Client: The target is YlaC, a UPF0291 protein from Lactococcus lactis subsp. lactis, and the binder is an antibody Fv.

Target: MAITNEQVERINELARKKKAEGLSEAELEEQALLRRAYLDSVKANFRSQVETIKVIDEKTGEDVTPDKLKEIQRKNGMRD

Starting design: VH: QVQLQESGPGLVKPSETLSLTCTVSGFSISNYLLHWVRQAPGKGLEWLGVIADEGAAGYNTPFTSRLTISVDTSKNQFSLKLSSVTAADTAVYYCARFMIDDDHHWGQGTLVTVSS VL: EIVLTQSPDFQSVTPKEKVTITCRASQSVSSNLHWYQQKPDQSPKLLIKHASTLQSGIPSRFSGSGSGTDFTLTINSLEAEDAATYYCQQSIQMPYTFGQGTKLEIK

A model of the two together, with the target as the first chain:
Amino acid sequence: MAITNEQVERINELARKKKAEGLSEAELEEQALLRRAYLDSVKANFRSQVETIKVIDEKTGEDVTPDKLKEIQRKNGMRD
Amino acid sequence: QVQLQESGPGLVKPSETLSLTCTVSGFSISNYLLHWVRQAPGKGLEWLGVIADEGAAGYNTPFTSRLTISVDTSKNQFSLKLSSVTAADTAVYYCARFMIDDDHHWGQGTLVTVSS
Amino acid sequence: EIVLTQSPDFQSVTPKEKVTITCRASQSVSSNLHWYQQKPDQSPKLLIKHASTLQSGIPSRFSGSGSGTDFTLTINSLEAEDAATYYCQQSIQMPYTFGQGTKLEIK
Repeated sequence: MAITNEQVERINELARKKKAEGLSEAELEEQALLRRAYLDSVKANFRSQVETIKVIDEKTGEDVTPDKLKEIQRKNGMRD
Repeated sequence: QVQLQESGPGLVKPSETLSLTCTVSGFSISNYLLHWVRQAPGKGLEWLGVIADEGAAGYNTPFTSRLTISVDTSKNQFSLKLSSVTAADTAVYYCARFMIDDDHHWGQGTLVTVSS
Repeated sequence: EIVLTQSPDFQSVTPKEKVTITCRASQSVSSNLHWYQQKPDQSPKLLIKHASTLQSGIPSRFSGSGSGTDFTLTINSLEAEDAATYYCQQSIQMPYTFGQGTKLEIK
């Protein structure tokens, strides 16, 4: 699930090669898959951040968690 | 050619919401990470957050309660809303495109002043 | 969060001398460390990406080195136009972070 250091190094290698000489069709497909895997790993980190966050107004004690976060949390069973 | 341009009000009153839009051109915003970064006068750069495809957004920890980043793909725009602002939120706000293998692209920045 | 600590915070430098700026990361960032130059009233300008890759249009007197936690930006023969603030930035994990900046001035 988490992208590895080796995959990060490969992504960077492909970017340098593309700039210097271009990529083969197989390498373009590899680049697209690795970029997608990286993006998905980043989005998974976003979901971990939002799944348990509850924002409480210190003055009123009111749950003021943004509605987008509440919806995500309900969808994932982390909020009633 | 890749370009990013910030727009929005330059003056915001305390306790109100700061709202900015970044208009992009030269690329489709799908499959990219799009960022907001700010810089208070005389201070360093502070990363605020990022948005990815399908509206998935991540925020720097101090801003998780006040910051919303959103995208409108049909307009090639992404936006920032920062609620409950104070003078400490006075800064130049930049939008930017960068990912681990991308060339980095920044907008020219827009100053937002929080003042009565 | 990954803290990036630059050294020095400020340096006054004679033209044509060699300048070295360091960036230390609180944990490994592999080679995902980038260097920016920023002049007053301008957006940051990328100089070096991925520790050592010099960007198009950047003079060859700029170079970068390092991996893991210890990184260096070098200006081999300083010119007057290089007076600016320099930042390192990591992109390996969120929150993405910047060093506090190094301001270079000309003597």

Where is the site?

Consultant: It lies on helices between target Asn5 and Gln49, mixing hydrophobic and polar side chains with several arginines and lysines. Numbering is sequential along each chain. Binder residues carry VH or VL, and unprefixed residues are the target's. All structures, and all verdicts of stronger, weaker or unchanged binding, are computed rather than measured.

Client: What does VH A56S + VL S30L + VL Q55E do?

Consultant: Predicted binding is stronger, making this the baseline. VL Ser30 only grazes Glu9, whereas VL Leu30 rests against Asn5 and Val8, plausibly burying more hydrophobic surface. VH Ser56 keeps the Phe46 contact but leaves Lys43, and VL Glu55 remains at the edge of Lys19. No replacement can be credited alone.

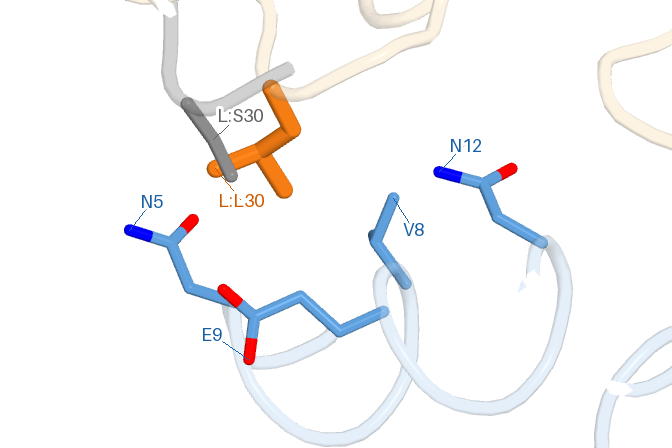
VL S30L near target Asn5, Val8 and Glu9, with the old side chain gray, the new one orange and target residues blue. These views use one predicted model apiece and draw its polar contacts as dashes; the description keeps to bonds found in a majority of the models.

Client: And VH N31M + VH M99Y + VL S31Y + VL H50Y?

Consultant: Predicted binding is much weaker, so the baseline stays. VH Asn31's hydrogen bonds to Arg35 and Arg36 disappear, as do VL Ser31's to Asn12 and Arg16. VH Tyr99 reaches Leu39 and VL Tyr50 meets Asn12, but the extra packing apparently cannot repay the polar losses.

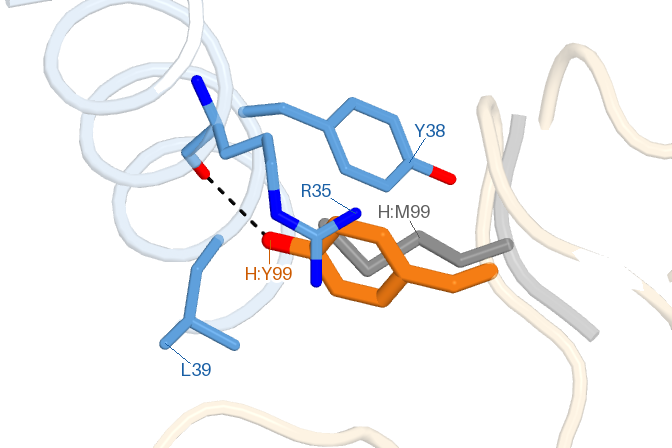
VH M99Y beside target Arg35, Tyr38 and Leu39.

Client: What about VH G58K alone?

Consultant: Predicted binding is about the same, and the replacement is not kept. VH Lys58 lies against Phe46, which glycine hardly reaches. Meanwhile VH Glu54 switches its salt bridge from Lys43 to Arg47, and hydrogen bonds to Arg36 and Gln49 are lost, perhaps cancelling the gain.

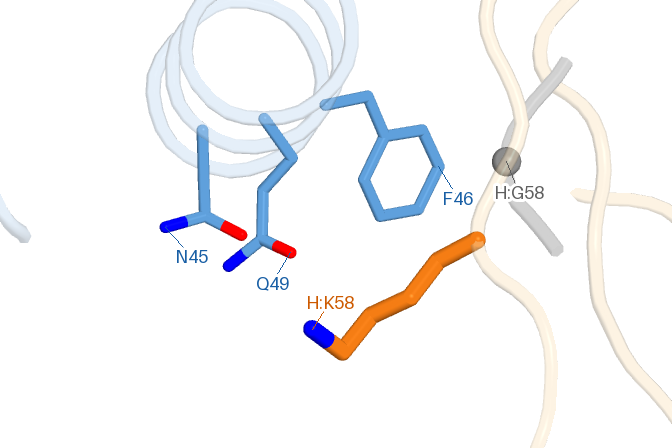
VH G58K beside target Asn45, Phe46 and Gln49.

Client: How does VH A57T + VL S52T + VL I92L fare?

Consultant: It leaves predicted binding essentially unchanged, and the baseline stands. VL Leu92 preserves isoleucine's Val8 packing and backbone hydrogen bond to Tyr38. The other two positions have little or no target contact before or after.

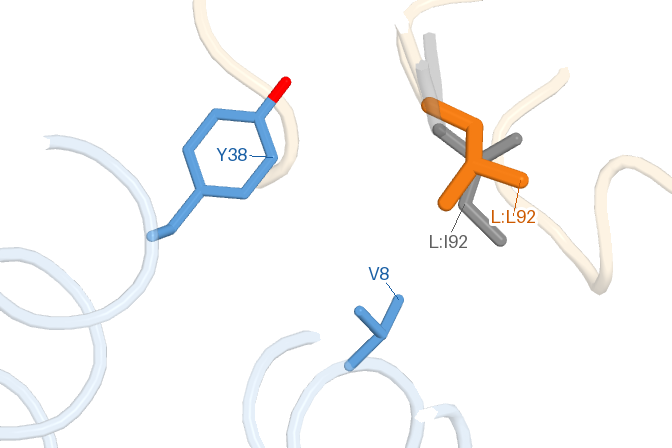
VL I92L with target Val8 and Tyr38.

Client: What follows from VH A57E + VH Y59L + VH I100D + VL K49W?

Consultant: Much weaker predicted binding, so the variant is dropped. VH Ile100 contacts Ile11 and Tyr38; aspartate retains only Tyr38, and its charge probably suits this hydrophobic patch poorly. VH Asp53 also loses its salt bridge to Lys43, although VL Trp49 gains packing against Ala15 and Lys19.

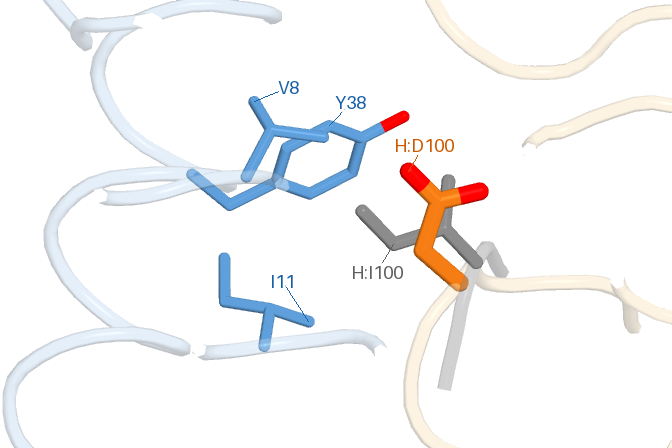
VH I100D near target Val8, Ile11 and Tyr38.

Client: And VH I100W + VL I92L + VL Y96F?

Consultant: Predicted binding is again far weaker, and nothing is kept. VH Trp100 extends to Gln31 and Arg35, but VL Phe96 lacks the hydroxyl for hydrogen bonding to Tyr38, and VL Leu92's backbone bond there also goes. Salt bridges to Arg35 and Lys43 are lost too, so the bulky ring may disturb the fit.

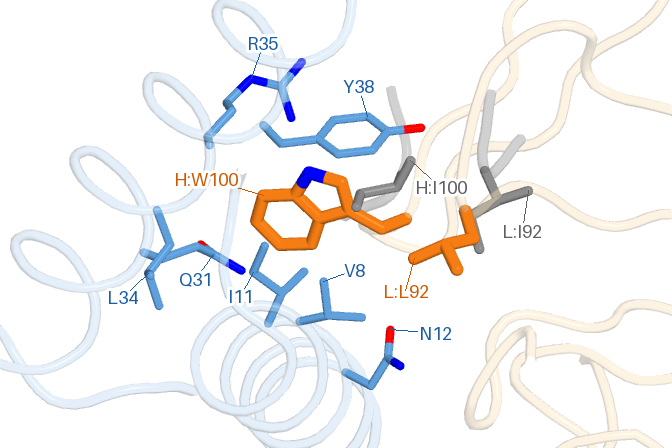
VH I100W and VL I92L among target Val8, Ile11, Gln31, Arg35 and Tyr38.

Client: What about VH A57T + VH G58K + VH I100P + VL N32S?

Consultant: This variant has stronger predicted binding and becomes the baseline. VH Pro100 still contacts Ile11 and Tyr38, VL Ser32 still hydrogen bonds to Asn12, and VH Lys58 meets Phe46. The binder shifts, bringing VH Leu33 onto Tyr38 and VH Asp103 into a salt bridge with Lys19, while giving up a bond to Gln49. Compact side chains may allow this repositioning, though their contribution is not isolated.

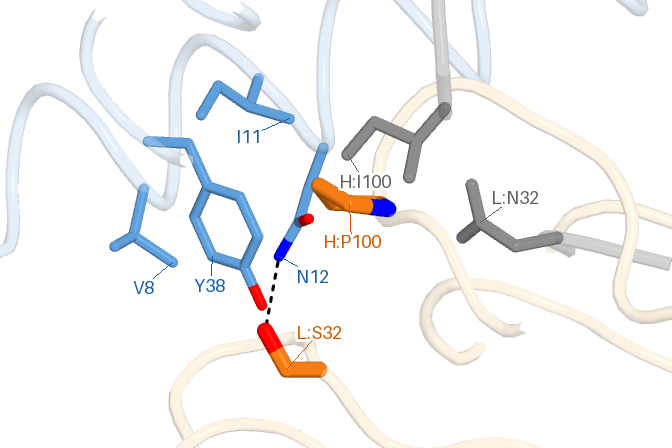
VH I100P and VL N32S with target Ile11, Asn12 and Tyr38.

Client: How about VH E54Y + VH K58S + VL S31Y + VL S32Y?

Consultant: Predicted binding is much weaker, and the baseline holds. No reliable arrangement emerges, so the new contacts are unknown. Plausible costs include removing VH Glu54's salt bridge to Arg47 and replacing the small VL serines that together hydrogen bond to Glu9, Asn12 and Arg16.

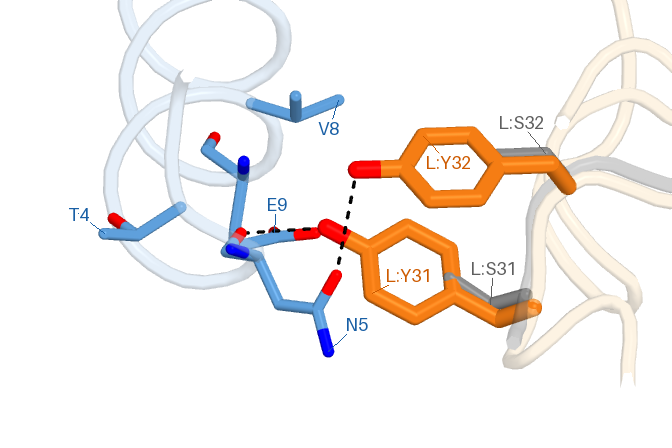
VL S31Y and VL S32Y near target Asn5, Val8 and Glu9, with the old binder laid onto the new pose.

Client: And VH K58D + VH Y59S + VL T53W + VL I92M?

Consultant: Far weaker predicted binding rules this variant out. The binder moves, with VL Trp53 lying against Glu9, Asn12 and Arg16 instead of Lys19. VL Met92 leaves Val8, VH Leu33 leaves Tyr38, and VH Asp53 loses its Lys43 salt bridge. The new contacts seem a poor exchange.

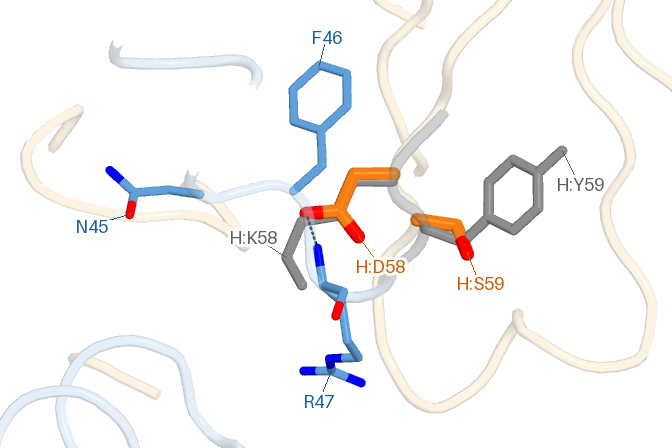
VH K58D and VH Y59S near target Phe46 and Arg47, with the old binder laid onto the new pose.

Client: What does VH S56A + VH T57A + VH P100I + VL I92L give?

Consultant: Predicted binding becomes much weaker, so it is set aside. Local contacts do not explain this: packing partners persist, and VH Ala57 adds a backbone hydrogen bond to Gln49. Losses elsewhere may matter, including VH Leu33 against Tyr38 and the salt bridge from VH Asp103 to Lys19.

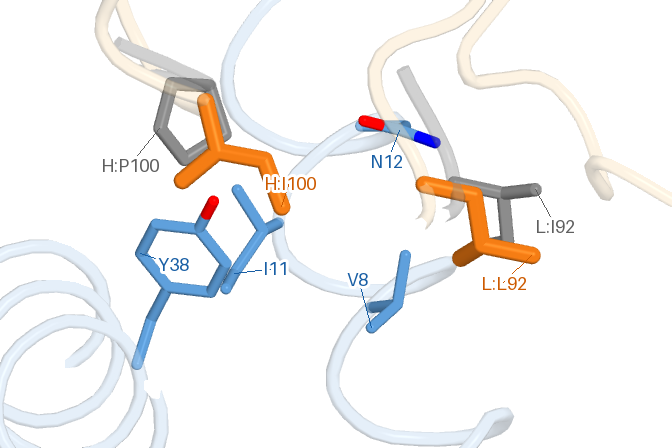
VH P100I and VL I92L beside target Val8, Ile11 and Tyr38.

Client: And VH L33Y + VH S56Q + VH P100W?

Consultant: Predicted binding is far weaker, leaving the baseline in place. The complex is too uncertain to read. In the baseline, VH Leu33 and VH Pro100 both sit against Tyr38, so two large rings might crowd that region.

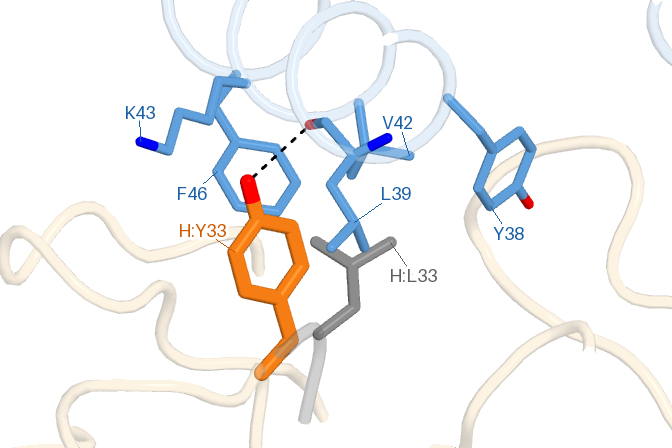
VH L33Y among target Tyr38, Leu39 and Val42.

Client: What about VL T53S alone?

Consultant: Predicted binding is slightly stronger, and this becomes the baseline. Removing a methyl group moves the residue's contact from Lys19 to Arg16. The smaller side chain may fit a little more comfortably there.

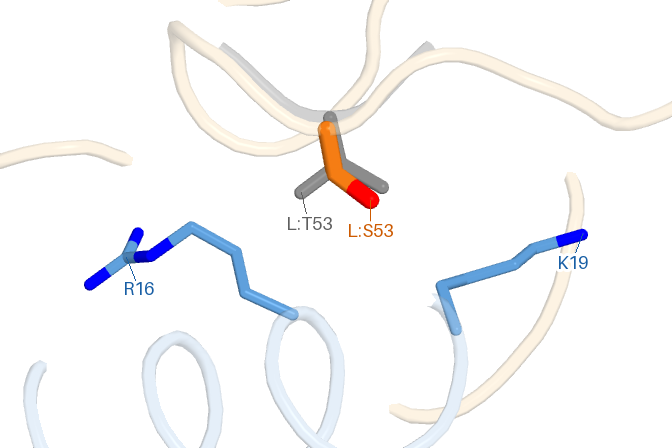
VL T53S with target Arg16 and Lys19.

Client: How does VH N31D + VH S56E + VL S52W compare?

Consultant: Predicted binding hardly changes, so the baseline remains. VH Asp31 turns a hydrogen bond with Arg36 into a salt bridge, VH Glu56 pairs with Arg47, and VL Trp52 leans on Arg16. The cost of stripping water from those charges may offset their attraction.

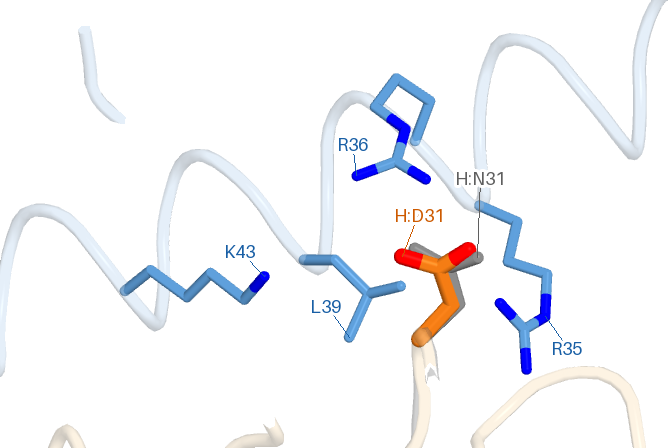
VH N31D near target Arg35 and Arg36.

Client: And VH Y32N + VH K58Y + VL S31Y + VL E55Y?

Consultant: The result is much weaker predicted binding, and none is retained. VL Tyr31 trades serine's hydrogen bonds to Glu9, Asn12 and Arg16 for contact with Asn5, while VL Tyr55 loses glutamate's salt bridge to Lys19. The binder shifts, and VH Tyr58's broader contact around Phe46 apparently cannot compensate.

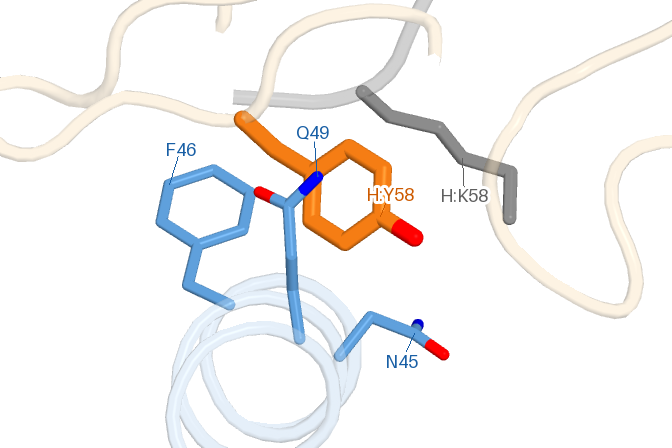
VH K58Y beside target Asn45, Phe46 and Gln49.

Client: What about VH P100V + VL H50A + VL I92F?

Consultant: Predicted binding stays roughly level, and the variant is not adopted. VH Val100 keeps Ile11 but leaves Tyr38, which VH Met99 picks up. VL Ala50 loses the hydrogen bond to Asn12 but retains the backbone bond to Arg16, and VL Phe92 touches Asn5 instead of Val8. These positions seem to allow some variation.

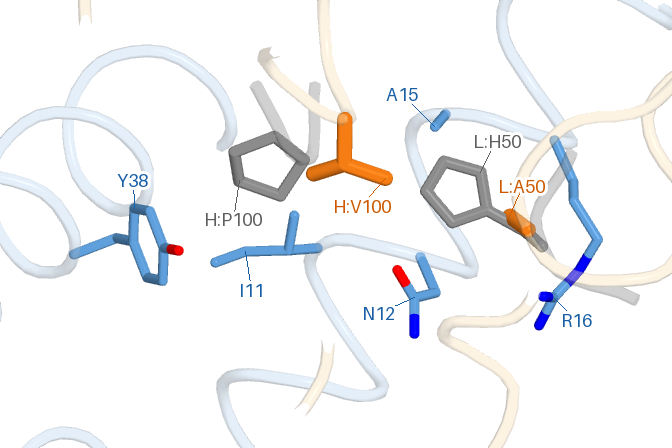
VL H50A and VH P100V with target Ile11, Asn12, Arg16 and Tyr38.

Client: Which design is best overall?

Consultant: The one carrying VH A56S + VH A57T + VH G58K + VH I100P + VL S30L + VL N32S + VL T53S + VL Q55E. Its predicted binding is much stronger than the starting design's, with moderate confidence in the modelled interface.

Final design: VH: QVQLQESGPGLVKPSETLSLTCTVSGFSISNYLLHWVRQAPGKGLEWLGVIADEGSTKYNTPFTSRLTISVDTSKNQFSLKLSSVTAADTAVYYCARFMPDDDHHWGQGTLVTVSS VL: EIVLTQSPDFQSVTPKEKVTITCRASQSVLSSLHWYQQKPDQSPKLLIKHASSLESGIPSRFSGSGSGTDFTLTINSLEAEDAATYYCQQSIQMPYTFGQGTKLEIK

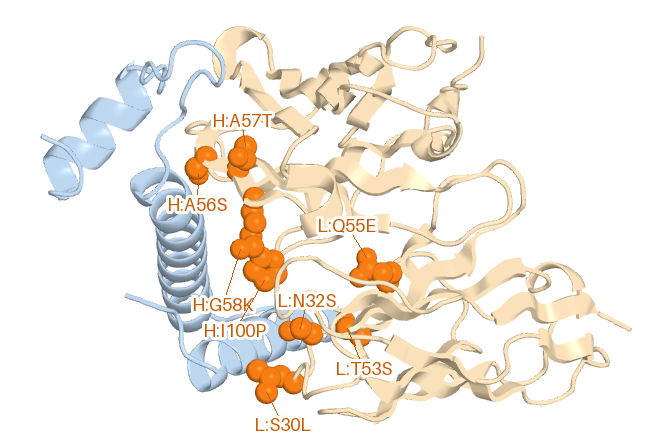
The whole final complex, with the target pale blue, the binder pale orange and side chains that differ from the start as orange spheres.

Client: What does this target want from a binder?

Consultant: The predictions favor modestly sized nonpolar side chains along its hydrophobic surface: VL Leu30 and VL Ile92 at Val8, VH Pro100 at Ile11 and Tyr38, VH Leu33 at Tyr38, Leu39 and Val42, and VH Val50 and VL Met94 at Phe46.

They also favor small hydrogen-bonding residues, VL Ser31 and VL Ser32, around Asn12, and VL Tyr96's hydroxyl at Tyr38. Acidic residues match the positive charges: VH Asp53 at Lys43, VH Glu54 at Arg47, VH Asp101 at Arg35, and VH Asp103 and VL Glu55 at Lys19. Further acids bring no clear gain.

They argue against tyrosine at VL 31, tryptophan or aspartate at VH 100, and generally trading polar contacts for aromatic bulk, although each of these warnings rests on variants with several replacements.